Substitutions in a minibinder against ribosome-binding factor A

Target, ribosome-binding factor A from the Patescibacteria group: MPRDQIHRDERFISALSAAAAQFINRESNRRSLITVTKVHITDGGKTAQIFVSVLPKEQTHAVADFLSRQRQEFLVFLKTQARLHTVPRVTFLPDPDMGESVEGNGVT

Starting minibinder: PSLMEMFEMNLRDLRGMLPPKSADRVERVLRKYLREGKLTEEDIETLYDNVPAFLKYSVIKIVRIAERIN

In silico complex, binder last:
């Protein structure tokens, strides 16, 4: 990916990260603490990887899977509440830099 | 710095960003976690009630340091 496209995407990354945090806060069941730790834009802006960290740690993969199943609701939220009119394909992933690989092989 | 030093530094930084009573409640939960290795549902509720959303990352970072200490 060209470095110039990454620079132009910085405002988009910030908006997407804030929107993801907002959506997650809305959908929280208050039995786990969930945060967005980073967002990676790939494929020239067509794909976004949204990394999360979860307490208790054992719920990390279940939360990431739940958020991925909520992808359609998240896309609607992006367009209606977060005012993002062009939305990438979104993948929610555990953040390996936060030690989210339980047993050392759970990074996806 | 050592893992314990990292825990204390990050906890101090977090406390500085919270109201004093919230900081005390959050510290109590985090130090309990450091000692016992467990977060109860009540502990998670305490974190929700006392930590604004933009500081959740800071809490999780401290917990991950505590996990490495133990």
């Amino acid at each position: 990916m060209p470095r110039d496209q990454i620079h132009r995407d910085e405002r988009f990354i910030s908006a997407l990260s804030a929107a993801a945090a907002q959506f997650i806060n809305r959908e929280s069941n208050r039995r786990s603490l969930i945060t967005v730790t980073k967002v990676h834009i790939t494929d020239g802006g067509k794909t976004a990887q949204i990394f999360v960290s979860v307490l208790p740690k054992e719920q990390t993969h279940a939360v990431a899977d739940f958020l991925s199943r909520q992808r359609q609701e998240f896309l609607v939220f992006l367009k209606t509440q977060a005012r993002l009119h062009t939305v990438p394909r979104v993948t929610f992933l555990p953040d390996p830099d936060m030690g989210e690989s339980v047993e050392g092989n759970g990074v996806t | 710095p050592s893992l314990m030093e990292m825990f204390e530094m990050n906890l101090r930084d977090l406390r500085g960003m919270l109201p004093p009573k919230s900081a005390d409640r959050v510290e109590r939960v985090l130090r309990k976690y450091l000692r016992e290795g467990k977060l109860t549902e009540e502990d998670i509720e305490t974190l929700y009630d006392n930590v604004p959303a933009f500081l959740k990352y800071s809490v999780i970072k401290i917990v991950r340091i505590a996990e490495r200490i133990n």

All structures and binding outcomes described here come from computation rather than experiment.

Step 1. The substitution I44E alters helix 3 of the binder, where isoleucine rests against target residues R31, S32, L55 and P56. The predicted interaction loses a great deal of strength against the running best, at this point the starting design. The variant cannot be placed on the target with confidence and is dropped. The likely cause is the cost of burying a charge where a hydrophobic side chain covered L55 and P56.

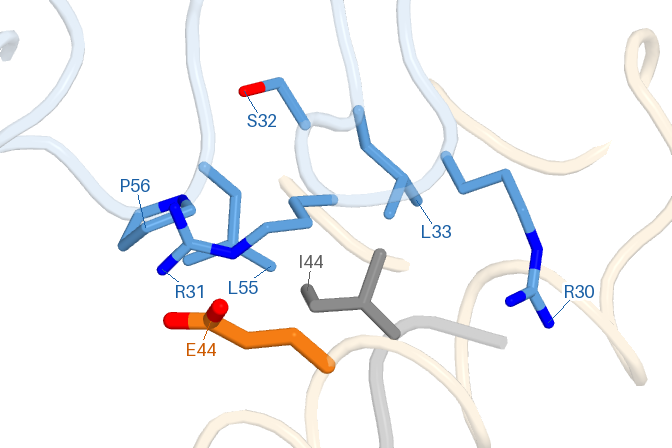
The I44E site with target R31, S32, L55 and P56, showing the old side chain in gray, the new one in orange and target residues in blue. Throughout, dashed lines are the polar contacts of just the one model drawn; only those that persist from model to model count as bonds in the text.

Step 2. E67T, in binder helix 4, replaces a glutamate that forms a salt bridge with target K57. Once it is introduced, the modelled interaction weakens, and the starting design stays. Threonine makes no lasting contact with the target, probably because it is short and has no charge to attract the lysine.

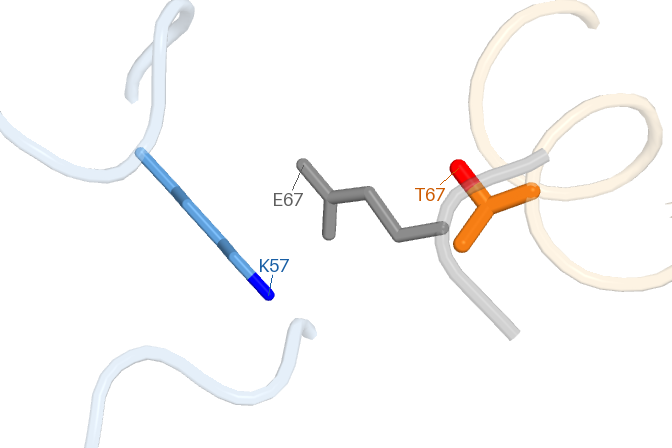
The E67T site with target K57.

Step 3. R64E reverses a charge in binder helix 4. On the target, the arginine hydrogen-bonds to the backbone of V54 and M98, lies against M98 and pairs with E100, while sitting near the similarly charged K57. Prediction marks the variant as a poorer binder than the running best, and it is set aside. Glutamate keeps only the M98 packing, so the lost polar contacts appear to outweigh any relief of repulsion from K57.

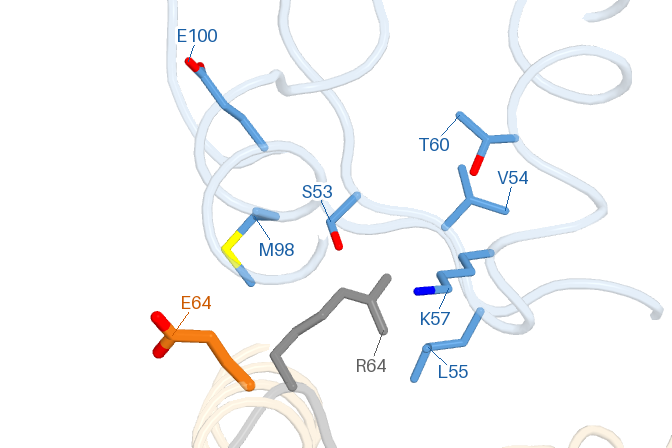
The R64E site with target V54, K57, M98 and E100.

Step 4. E67Y puts an aromatic ring in place of the binder glutamate paired with target K57. Versus the running best, it is predicted to bind worse and is not kept. Tyrosine only grazes K57. Together with step 2, this suggests that the salt bridge is useful in the starting design.

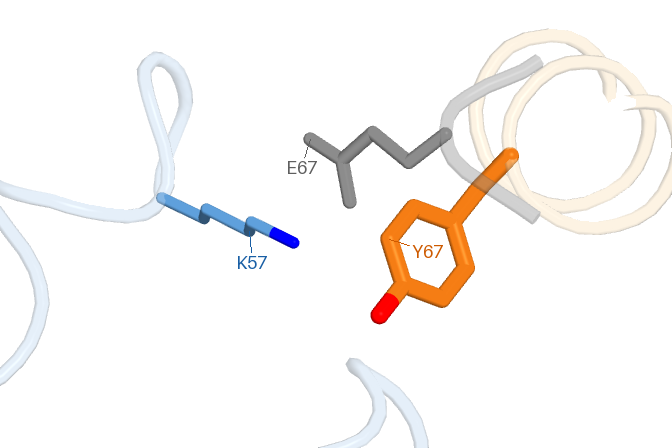
The E67Y site with target K57.

Step 5. R64N exchanges the binder arginine that reaches target V54, M98 and E100 for a short, neutral amide. Next to the running best, the variant is computed to bind worse, so arginine stays. Asparagine touches only target G99, and is probably too short to reproduce the backbone hydrogen bonds. Elsewhere, binder K56 gains contact with target T35, while binder L39 loses target L55.

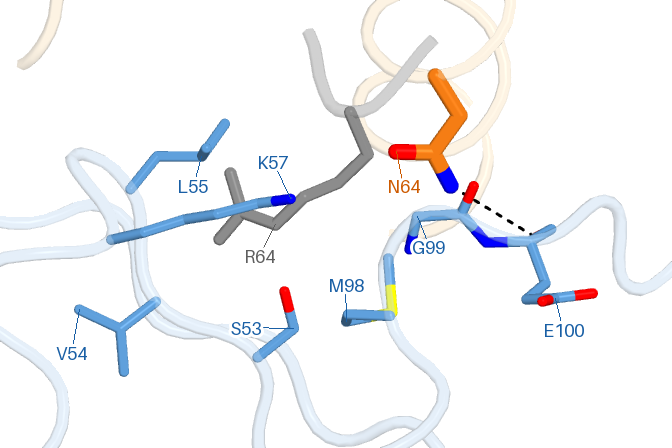
The R64N site with target V54, M98, G99 and E100.

Step 6. K56Y replaces a lysine in binder helix 4 that lies against target L33. Versus the running best, the variant is predicted to be the stronger binder, and it is carried forward. Tyrosine also rests on L33, and its ring plausibly suits a leucine better than a flexible, charged chain does. Binder L47 now meets L33 too and binder E67 gains packing against target K57, although binder R64 loses its hydrogen bond to the target M98 backbone.

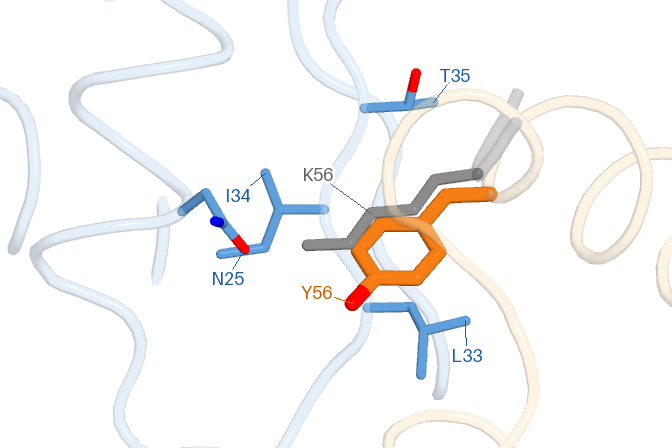
The K56Y site with target N25, L33, I34 and T35.

Step 7. V63W enlarges a residue in binder helix 4 that contacts target L55. The modelled interaction loses much strength against the running best, and the substitution is dropped. Tryptophan still touches L55, but binder L39 and I44 no longer do, which suggests that the large ring crowds them away. Binder R64 regains its hydrogen bond to the target M98 backbone, evidently without compensating.

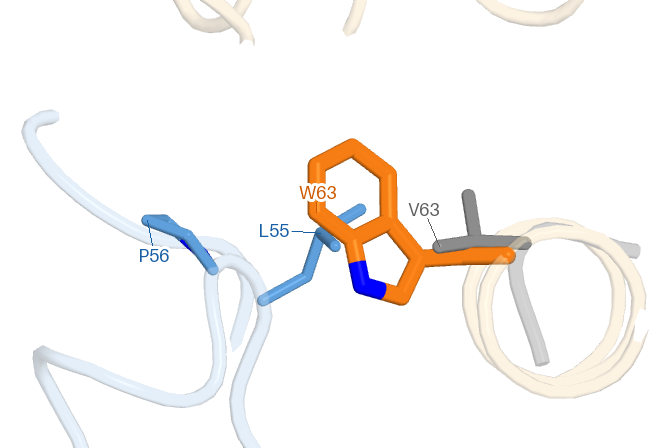
The V63W site with target L55 and P56.

Step 8. I60S changes an isoleucine in binder helix 4 that lies across target L33, T35, S53, V54, L55 and M98. With serine in place, the predicted interaction weakens, and the running best is unchanged. Serine contacts only T35, and its hydrogen bond there seems a poor exchange for broad nonpolar packing. Binder E41 and Y56 gain packing against target R31 and T35, respectively, while binder E67 loses its salt bridge to target K57.

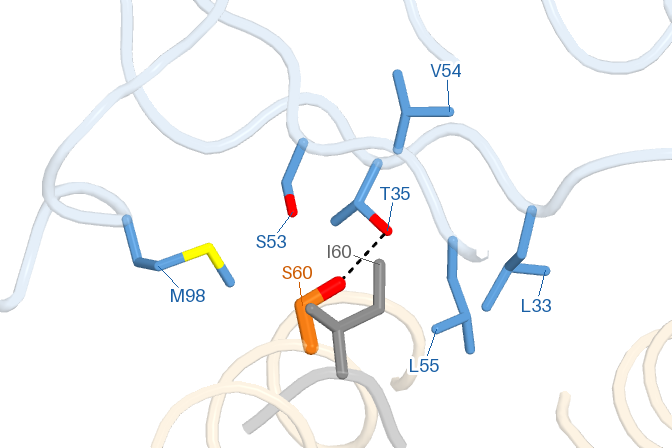
The I60S site with target L33, T35, S53, L55 and M98.

Step 9. I60Y places a larger, aromatic residue at the same binder position, over the target strands and M98. The variant is expected to be a far poorer binder than the running best, so isoleucine stays. Tyrosine keeps target S53, V54, L55 and M98 but gives up L33 and T35. Binder K61 gains target M98, whereas binder L39 loses target L55 and binder R64 loses its hydrogen bond to target V54. The ring probably fits badly and shifts its neighbors, implying that shape matters here as well as hydrophobicity.

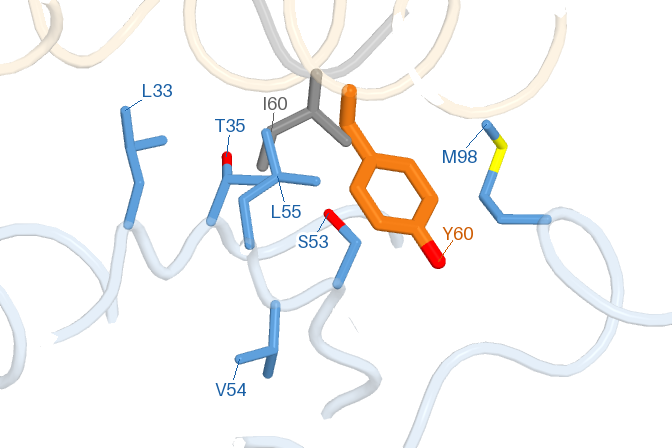
The I60Y site with target L33, T35, V54, L55 and M98.

Step 10. A53Q lengthens an alanine in binder helix 4 that only brushes target N25. Versus the running best, it is computed to bind better and is carried forward with K56Y. Glutamine lies against A21 and N25 on a target helix and hydrogen-bonds to the A21 backbone. Its reach and polar tip likely extend the interface without disturbing other contacts.

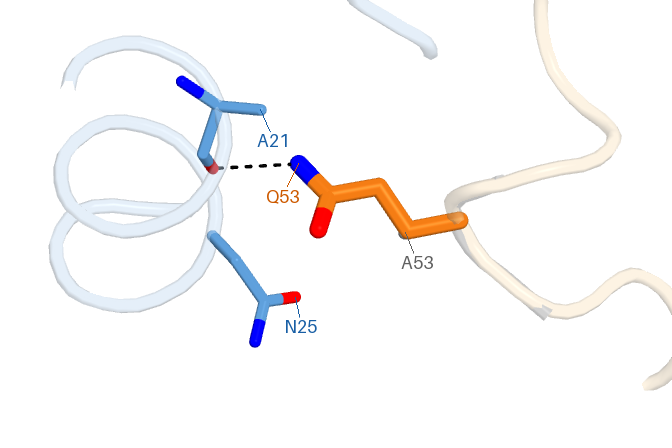
The A53Q site with target A21 and N25.

Step 11. R64V replaces the binder arginine, which now hydrogen-bonds to the target V54 backbone and rests on target M98. Next to the running best, the variant binds worse in the model and is set aside. Valine retains only the M98 contact. It cannot form the hydrogen bond and seems too short to find other partners.

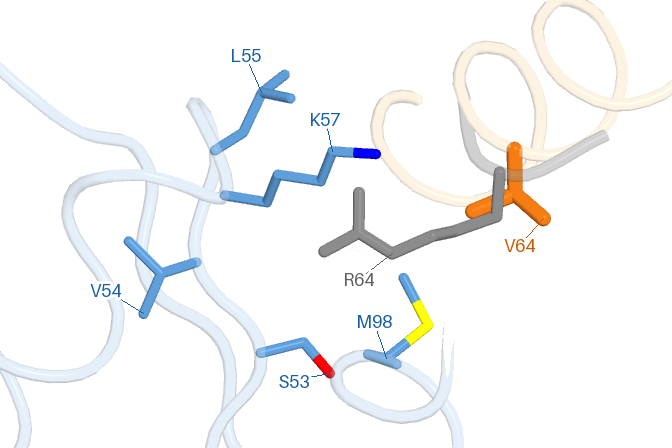
The R64V site with target V54 and M98.

Step 12. V63A trims the binder valine that touches target L55. Versus the running best, the variant is expected to be the stronger binder, and V63A joins K56Y and A53Q. Alanine still contacts L55, as binder Y33 now does. Binder V59 gains target L33 and binder R64 gains a hydrogen bond to target S53, while binder E67 loses its salt bridge to target K57. Read with step 7, this suggests that a small side chain lets the surrounding residues settle closer to the target.

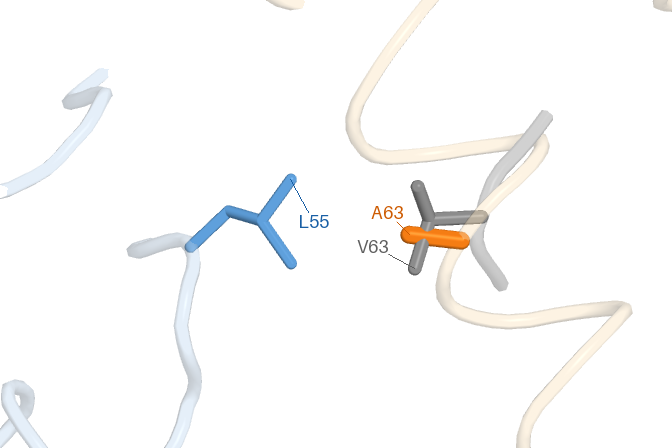
The V63A site with target L55.

Step 13. E67R reverses the charge of a binder glutamate that now simply leans on target K57. The predicted interaction roughly keeps the strength of the running best, which is retained. Arginine finds no stable target contact. Binder R64 loses its hydrogen bond to target S53 and comes up against the positively charged K57. With the salt bridge already gone, position 67 probably has little left to lose.

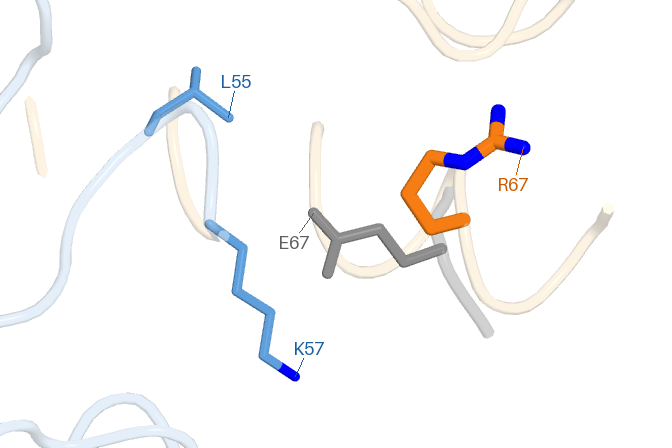
The E67R site with target L55 and K57.

Step 14. D49Q neutralizes an aspartate in binder helix 3 that forms a salt bridge with target R30. Once it is introduced, the modelled interaction persists essentially unaltered, and the running best stands. Glutamine has no consistent contact with the target. The charge pair apparently adds little, perhaps because R30 lies in a loop where water can compete for it.

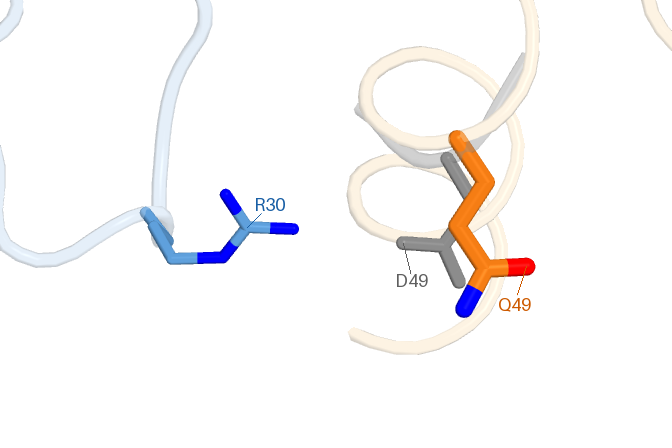
The D49Q site with target R30.

Step 15. R64L replaces the binder arginine that, on the target, now hydrogen-bonds to S53 and the V54 backbone and touches M98. Prediction puts the variant about on par with the running best, and it is not adopted. Leucine lies against target D97, M98 and V102, and binder I65 also reaches V102. This packing may repay the lost hydrogen bonds as glutamate, asparagine and valine did not, although those were tested before V63A was present.

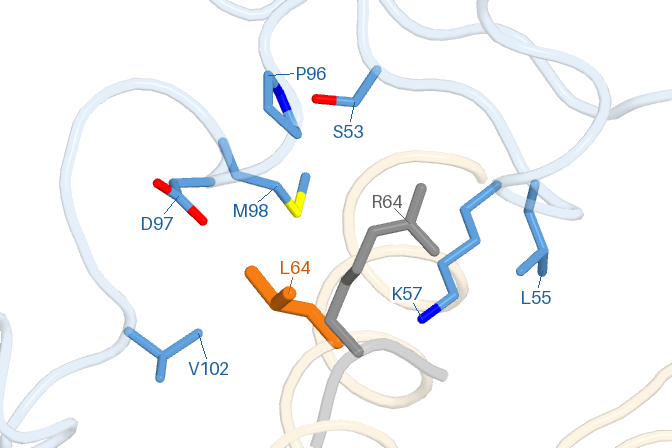
The R64L site with target S53, D97, M98 and V102.

Step 16. L47P changes a leucine in binder helix 3 that contacts target L33. Versus the running best, it is predicted to bind far worse and is dropped. No reliable bound arrangement emerges. Proline lacks the backbone amide hydrogen that a helix needs, so it probably distorts the segment carrying binder I44 and Y48 as well as removing the leucine contact.

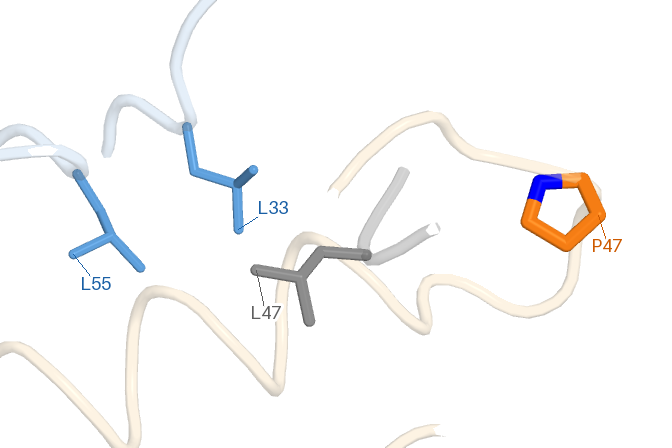
The L47P variant overlaid on the earlier design's pose, with target L33 and L55.

Step 17. E67Y is tested again, now in a binder whose glutamate touches target K57 without a salt bridge. Next to the running best, the variant is computed to bind about equally well, and glutamate is kept. Tyrosine rests against K57, while binder Y33 loses target L55 and binder R64 loses its hydrogen bond to target S53. The contrast with step 4 suggests that replacing E67 is costly only while it forms the salt bridge.

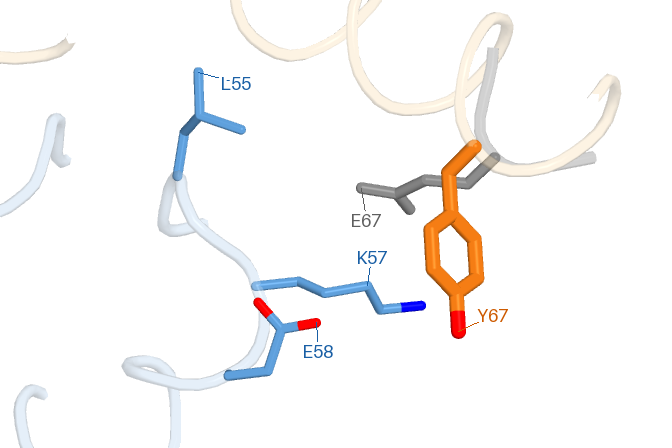
The E67Y site with target L55, K57 and E58.

The best design overall carries A53Q, K56Y and V63A. It is predicted to bind far better than the starting design, and its interface is modelled with confidence.

Final minibinder: PSLMEMFEMNLRDLRGMLPPKSADRVERVLRKYLREGKLTEEDIETLYDNVPQFLYYSVIKIARIAERIN

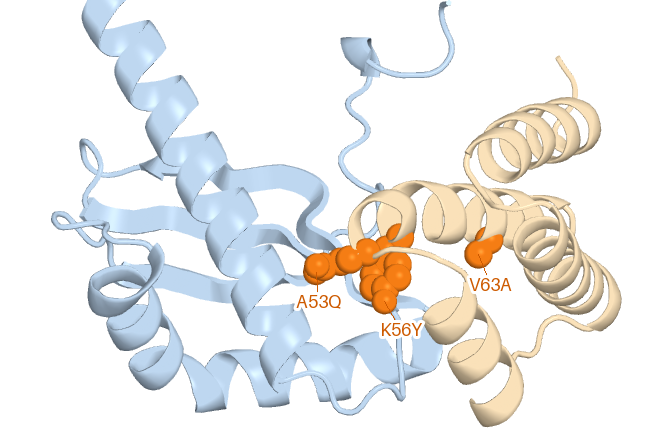
The final complex, with the target in pale blue, the binder in pale orange and the side chains changed by A53Q, K56Y and V63A as orange spheres.

The predictions favor a closely fitted, largely nonpolar surface over target strand residues L33 and L55. Binder L47, Y48, Y56 and V59 cover L33, binder Y33, L39, I44 and A63 surround L55, and I60 spans both. Among the residues compared, the preferred ones are isoleucine at 44 and 60, leucine at 47, an aromatic tyrosine at 56 and a small alanine at 63.

Around this core, the predictions favor glutamine at binder position 53, reaching target A21 and N25. Position 64 suits an arginine that hydrogen-bonds to the target strand, although leucine does about as well in the final design. The charges at binder positions 49 and 67 each appear dispensable there, but glutamate at 67 is preferred while it pairs with target K57. The changes to avoid in the binder are a negative charge at 44, proline at 47, a small polar or large aromatic residue at 60, bulk at 63, and residues at 64 that give up the hydrogen bonds without broader packing in return.